The starting design is a nanobody that sits against the helices of Csm2, a bacterial CRISPR system protein.

Target: MTGNALSLNKQANELGQYFAQGGERDRLSSSQIRNVLDKLQRMKSFDLTKLQLLRPLLAYAAGRHGGKVKELQKISDQAIQMVQNDQHFVNFKNFFEAIVAYHRYHGGK

Starting nanobody: QVQLQESGGGLVQPGGSLRLSCAASGTIFSSFLNGWYRQAPGKERELVASIFKGGVRLYAESVEGRFTISRDNVKNTLYLQMNSLKPEDTAMYYCRDNDLDSWGQGTQVTVSS

Backbone model:
Amino acid sequence: MTGNALSLNKQANELGQYFAQGGERDRLSSSQIRNVLDKLQRMKSFDLTKLQLLRPLLAYAAGRHGGKVKELQKISDQAIQMVQNDQHFVNFKNFFEAIVAYHRYHGGK
Amino acid sequence: QVQLQESGGGLVQPGGSLRLSCAASGTIFSSFLNGWYRQAPGKERELVASIFKGGVRLYAESVEGRFTISRDNVKNTLYLQMNSLKPEDTAMYYCRDNDLDSWGQGTQVTVSS
């Protein structure tokens, strides 16, 4: 999982705006992914086992809610597969958290 | 049902380039047709590049700056432009549609002097 900070920030902003769009039923709600976000925020460093366990949690949320949660799950699942060391993990964590932050900035709940 | 067919592999010298194609055919075009994987002999299949709606692209560190993933939605085709190829890039390359949990047959890329 690689990229410079400017590119990752720009992509996270675009995704956050996308996820905040639509009517109440169509847009992403932070409560739909809160379990995953909470677990990720508690991880202080790269732990392959704990990171891989986020993938079924994302899939569960996607299956339960569908829609844009499934789109976030697809992006996150692929990003997790590219994490191989501490630096990749920091990049992924920052990316995922930035998506959520920009979602709220663009009016998501 | 979407069917995937990879092409464009071959034998190339170090520093060379190849462009892989993955043609998708079937009933429904997927907006999330999205990834190239590779598998070298004796190794696990690894994800090397992904593309998502809105043009977001993710790359494995080993290929960053050398490979470019792209998609032509009119032709239902996923591409992988591979530049500055190295012997370590030698592998069978597969495309995948994330919505369909299916794999193509693969196309062999061999980089040797």
């Amino acid at each position: 999982m690689t990229g410079n900070a400017l590119s990752l920030n720009k992509q996270a902003n675009e995704l956050g705006q996308y996820f905040a769009q639509g009517g109440e039923r169509d847009r992403l709600s932070s409560s739909q992914i809160r379990n995953v976000l909470d677990k990720l925020q508690r991880m202080k460093s790269f732990d392959l086992t704990k990171l891989q366990l986020l993938r079924p949690l994302l899939a569960y949320a996607a299956g339960r809610h569908g829609g844009k949660v499934k789109e976030l799950q697809k992006i996150s699942d692929q990003a997790i597969q590219m994490v191989q060391n501490d630096q990749h993990f920091v990049n992924f964590k920052n990316f995922f958290e930035a998506i959520v932050a920009y979602h709220r900035y663009h009016g998501g709940k | 049902q979407v069917q995937l067919q990879e092409s464009g592999g071959g034998l190339v010298q170090p520093g060379g380039s190849l462009r892989l194609s993955c043609a998708a055919s079937g009933t429904i075009f997927s907006s999330f047709l999205n990834g190239w994987y590779r598998q070298a002999p004796g190794k696990e299949r690894e994800l090397v590049a992904s593309i998502f709606k809105g043009g977001v692209r993710l790359y494995a560190e080993s290929v960053e700056g050398r490979f470019t993933i792209s998609r032509d939605n009119v032709k239902n085709t996923l591409y992988l432009q591979m530049n500055s190829l190295k012997p370590e890039d030698t592998a069978m390359y597969y495309c995948r549609d994330n919505d369909l949990d299916s794999w193509g047959q693969g196309t062999q890329v061999t980089v040797s002097s």

Residues are numbered sequentially along each chain. The binder's CDR2 lies across the target's Q11, L15, K74, I75, Q78, A79 and M82. Binder F32 in CDR1 and D99 in CDR3 meet target K74, while framework residues reach T2, Q78, M82 and H88.

Nothing here is measured: all structures and binding effects are model predictions. Each trial changes the binder's best sequence so far, called the parent sequence.

## Trial 1

Problem: With R57N and L58Y, is the predicted complex more or less stable?

Solution: Less stable, with no reliable placement of the binder. In the parent's CDR2, R57 hydrogen-bonds to target Q11 through its backbone, and L58 rests against target M1, A79 and M82. Asparagine retains that backbone, so tyrosine's bulk is the likelier problem.

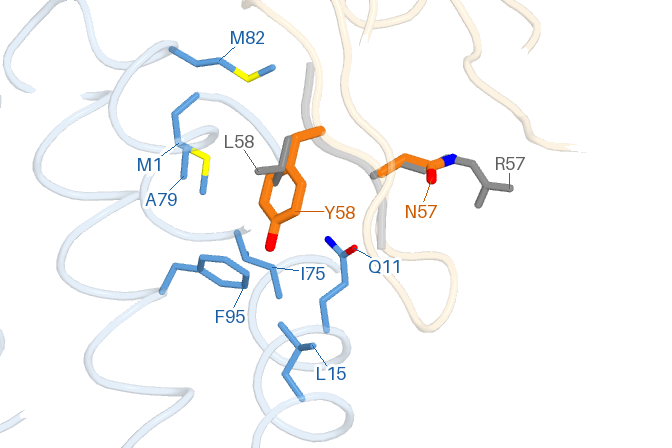
R57N and L58Y overlaid on the parent's pose near Q11, A79 and M82, with old side chains gray, new ones orange and target residues blue. The close-ups each come from a single predicted structure, whose polar contacts are dashed; the text goes by what most predictions agree on, which may be fewer bonds.

## Trial 2

Problem: Do S50L and F52I improve predicted binding?

Solution: No, it declines, and the pose becomes uncertain. Leucine cannot make S50's hydrogen bond to target Q78, and isoleucine lacks the ring that F52 lays against target K74, I75 and Q78. Either CDR2 loss could matter.

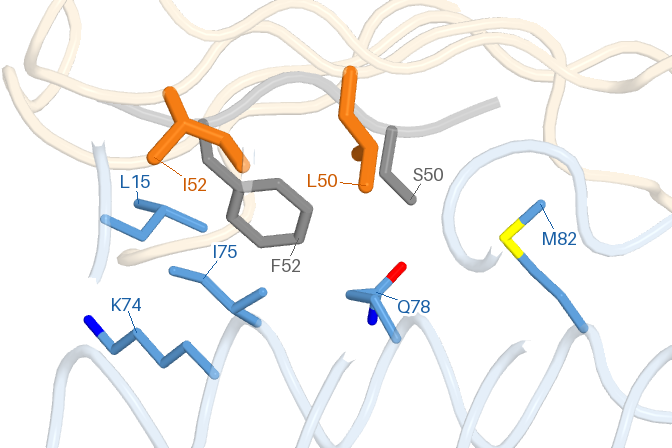
S50L and F52I beside target K74, I75 and Q78.

## Trial 3

Problem: What is L58E likely to do to binding?

Solution: Likely diminish it. The model finds no dependable pose, plausibly because glutamate brings a charge to the nonpolar patch of target M1, A79 and M82 that leucine covers.

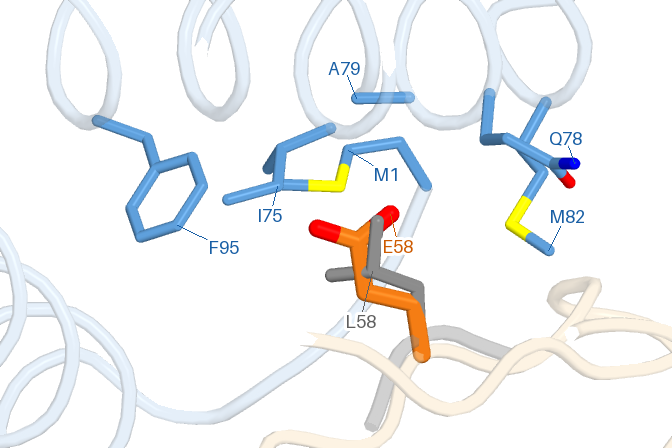
L58E overlaid on the parent's pose near target M1, A79 and M82.

## Trial 4

Problem: What happens to predicted binding with F52L, L58M and N98D?

Solution: It deteriorates, leaving the docking unsettled. The binder gives up F52's ring and L58's branched shape, and gains a charge where CDR3's N98 grazes target K74 and Q78. Their effects cannot be separated.

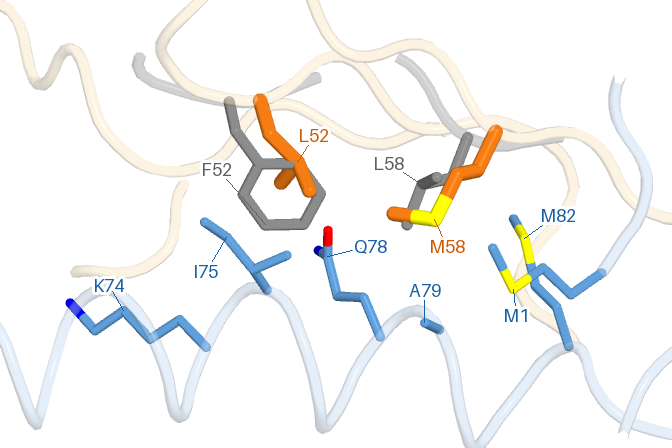
F52L and L58M among target K74, I75, Q78 and M82.

## Trial 5

Problem: Is the S50G, V56I and Y59I variant predicted to bind better, worse or the same?

Solution: Worse, with no trustworthy pose. Glycine removes the hydroxyl that bonds to target Q78. V56 touches target Q11 and L15, and Y59's backbone bonds to target T2, so disturbances there may also contribute.

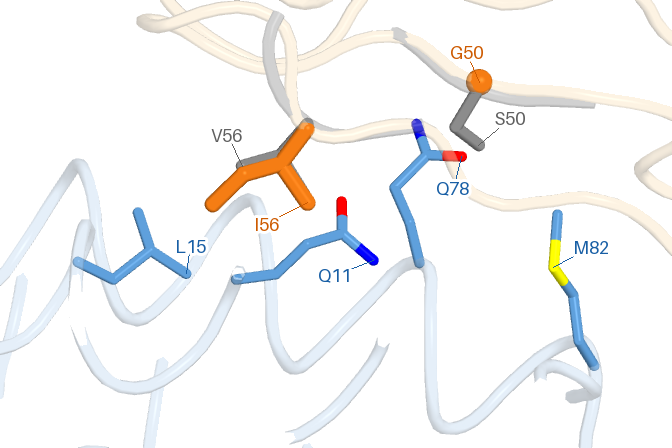
S50G and V56I overlaid on the parent's pose near target Q11, L15 and Q78.

## Trial 6

Problem: Do F32N and G55I make the modelled complex more or less stable?

Solution: Much more stable. N32 trades phenylalanine's contact with target K74 for a hydrogen bond to E71. In CDR2, I55 reaches target E14 and L15, where glycine makes no lasting contact. Binder F52 shifts from K74 toward L15 and Y18, and binder L33 meets I75. Added polar pairing and nonpolar burial may both help, and both changes enter the parent sequence.

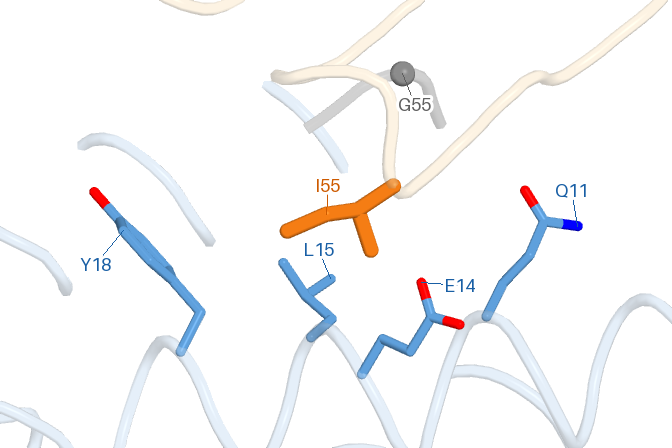
G55I beside target E14, L15 and Y18.

## Trial 7

Problem: Do I55F and L58G improve predicted binding?

Solution: No, it falls sharply, and the binder's position becomes unclear. Glycine strips away L58's cover of target M1, A79 and M82, while a rigid ring may fit E14 and L15 less well than isoleucine.

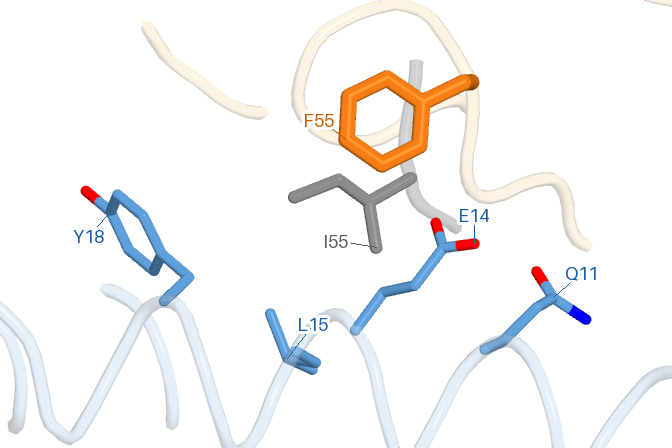
I55F overlaid on the parent's pose near target E14 and L15.

## Trial 8

Problem: What is F29L likely to do to binding?

Solution: Likely nothing. Neither side chain at this CDR1 position stays in touch with the target. The parent sequence is kept.

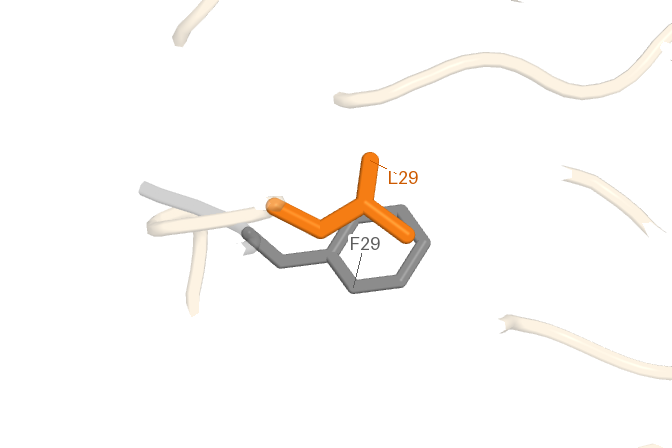
F29L, with no target residue close enough to draw.

## Trial 9

Problem: What happens to binding when the binder carries F29L, V56F and L100Y?

Solution: It probably improves, and all three changes carry forward. F56 keeps valine's contacts with target Q11, L15 and F95 and adds I75, suggesting that it fills a hydrophobic hollow. Binder L58 exchanges target M1 for Q78, and binder L33 leaves I75 and Q78. F29L is neutral alone and CDR3's Y100 makes no steady contact, so V56F is the plausible contributor, though it is not isolated.

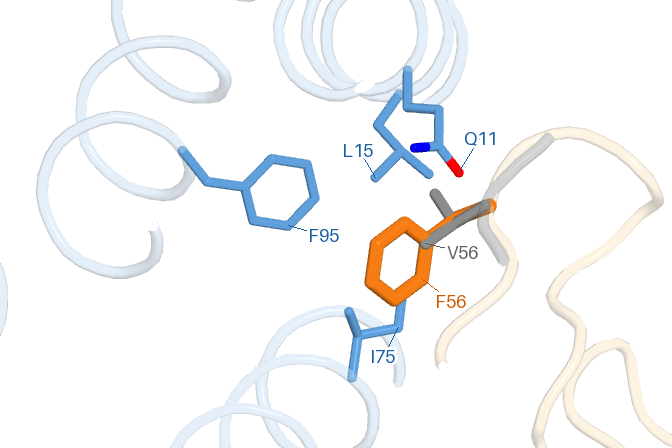
V56F among target Q11, L15, I75 and F95.

## Trial 10

Problem: Is the N32K and I55Y variant expected to bind better, worse or the same?

Solution: Far worse. N32 hydrogen-bonds to target Y18 and E71 in this parent, whereas K32 forms a salt bridge with E71 alone. Y55 keeps target E14 but loses L15. The new charge pair apparently fails to offset these losses.

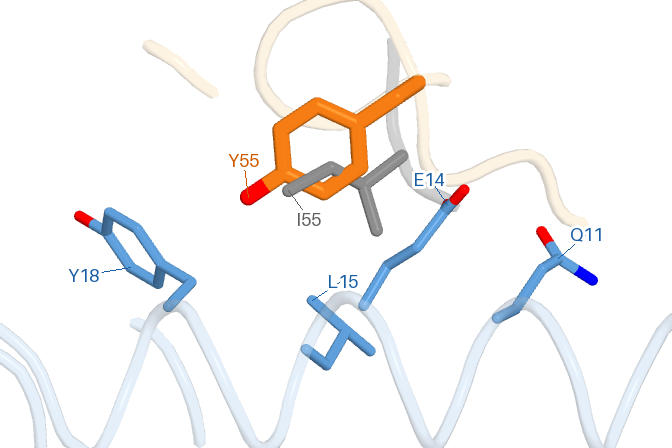
I55Y beside target E14, L15 and Y18.

## Trial 11

Problem: With I55L and L58Y, is the predicted complex more or less stable?

Solution: Much less stable, with no convincing pose. Leucine branches differently from I55, which touches target E14 and L15, and tyrosine may crowd target Q78 and M82. Either could be responsible.

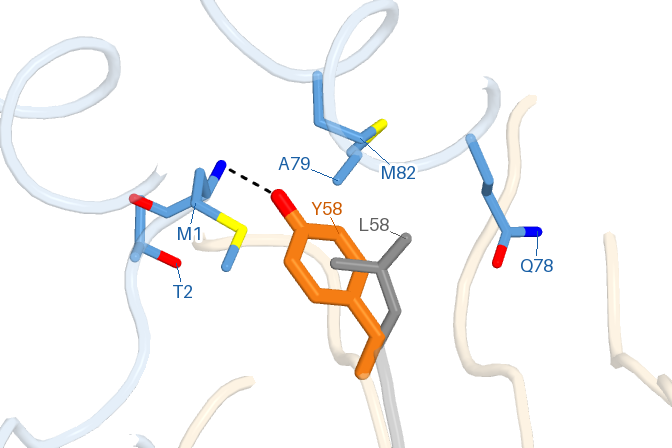
L58Y beside target Q78, A79 and M82.

## Trial 12

Problem: Do F52L, I55T and Y59R improve modelled binding?

Solution: No, it drops steeply, and the pose is unresolved. F52 now spans target L15, Y18, E71 and I75, with I55 alongside on E14 and L15. Smaller replacements probably thin this nonpolar cluster. Y59 only brushes target T2 and M82, so its role is unclear.

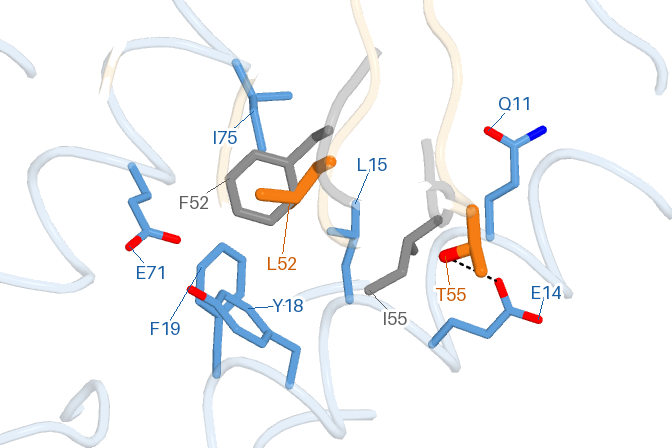
F52L and I55T near target E14, L15, Y18 and I75.

## Trial 13

Problem: What is L33F likely to do to binding?

Solution: Likely nothing, and the parent sequence stays. This CDR1 ring adds target I75 and Q78 to leucine's K74 contact, and binder Y37 gains a hydrogen bond to Q78. Binder L47 loses target M82, however, so gains and losses may cancel.

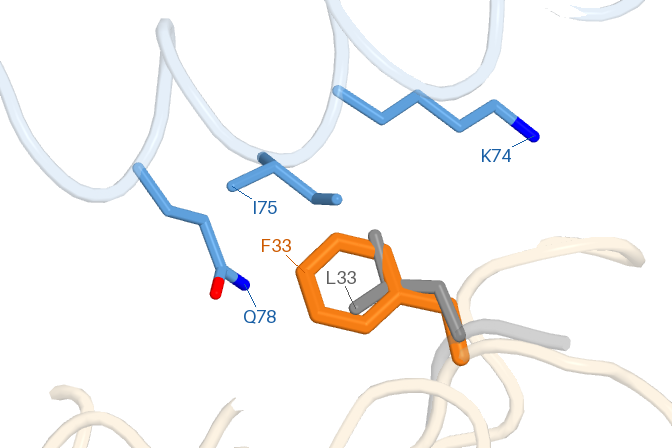
L33F beside target K74, I75 and Q78.

## Trial 14

Problem: What happens to binding when the binder carries N34F?

Solution: It probably improves, and the change is kept. Neither residue at this CDR1 position holds a target contact. Binder N98 gains a backbone hydrogen bond to target K74, while N32 loses its bond to target Y18. The effect may be indirect, since the contacts alone do not explain it.

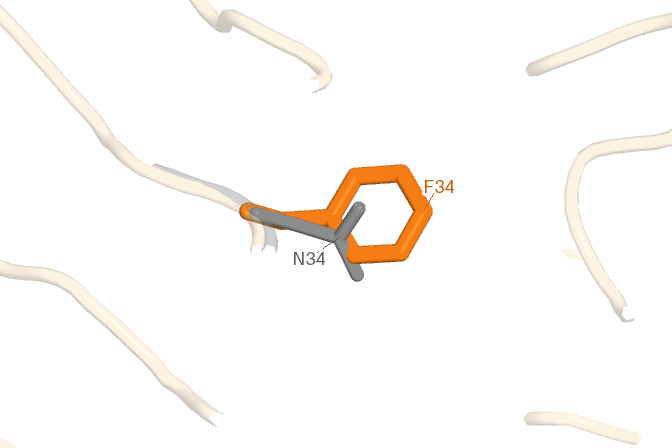
N34F, with no target residue near enough to show.

## Trial 15

Problem: Is the K53M variant predicted to bind better, worse or the same?

Solution: Far worse, and the model cannot place it reliably. CDR2's K53 lies against target Y18. Methionine is similarly long but uncharged, suggesting that lysine's charge matters, perhaps through attraction to the aromatic ring.

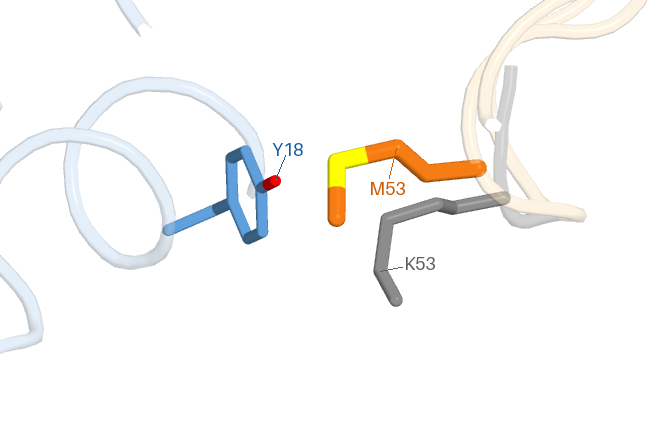
K53M overlaid on the parent's pose beside target Y18.

## Trial 16

Problem: Do N32Y, L58S and D99W make the computed complex more or less stable?

Solution: Much less stable, with the docking in doubt. Tyrosine may disrupt N32's bond to target E71, serine offers little to cover Q78, A79 and M82, and tryptophan adds bulk where D99 skims K74. No single cause is established.

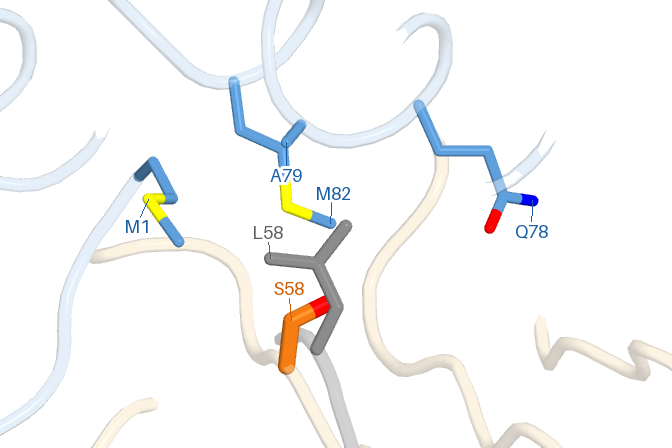
L58S beside target Q78, A79 and M82.

## What the target wants

The best design comes from trial 14 and carries F29L, F32N, N34F, G55I, V56F and L100Y. It has a confidently modelled interface and is predicted to bind far better than the start.

Final nanobody: QVQLQESGGGLVQPGGSLRLSCAASGTILSSNLFGWYRQAPGKERELVASIFKGIFRLYAESVEGRFTISRDNVKNTLYLQMNSLKPEDTAMYYCRDNDYDSWGQGTQVTVSS

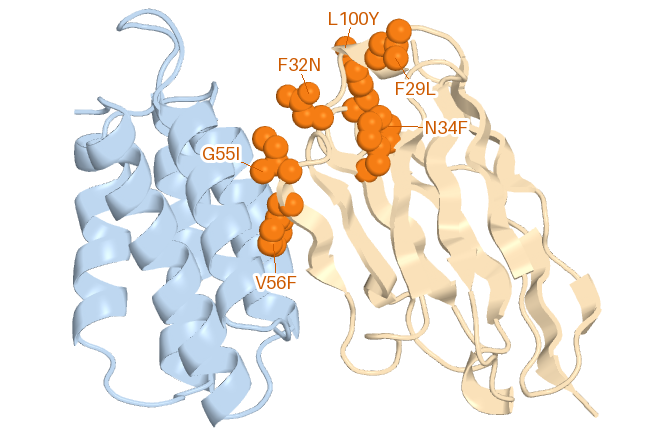
The final complex, with the target pale blue, the binder pale orange and changed side chains as orange spheres.

The predictions favor a hydrophobic CDR2 core: aromatic F52 and F56 with branched I55 around target L15, Y18, I75 and F95, and L58 over A79 and M82. Around that core they favor small hydrogen-bonding side chains, with binder N32 facing E71 and S50 facing Q78, plus lysine at 53 against Y18. Framework L47, E61 and E64 extend the interface to target M82, H88 and T2. Phenylalanine at binder position 34 appears to help indirectly, while positions 29 and 33 tolerate either leucine or phenylalanine.

The clearest changes to avoid are glutamate at 58 and methionine at 53, each predicted to weaken binding on its own. The predictions also disfavor other replacements of L58, loss of F52's ring and substitutions of N32, S50 or I55, although that evidence comes from combined changes.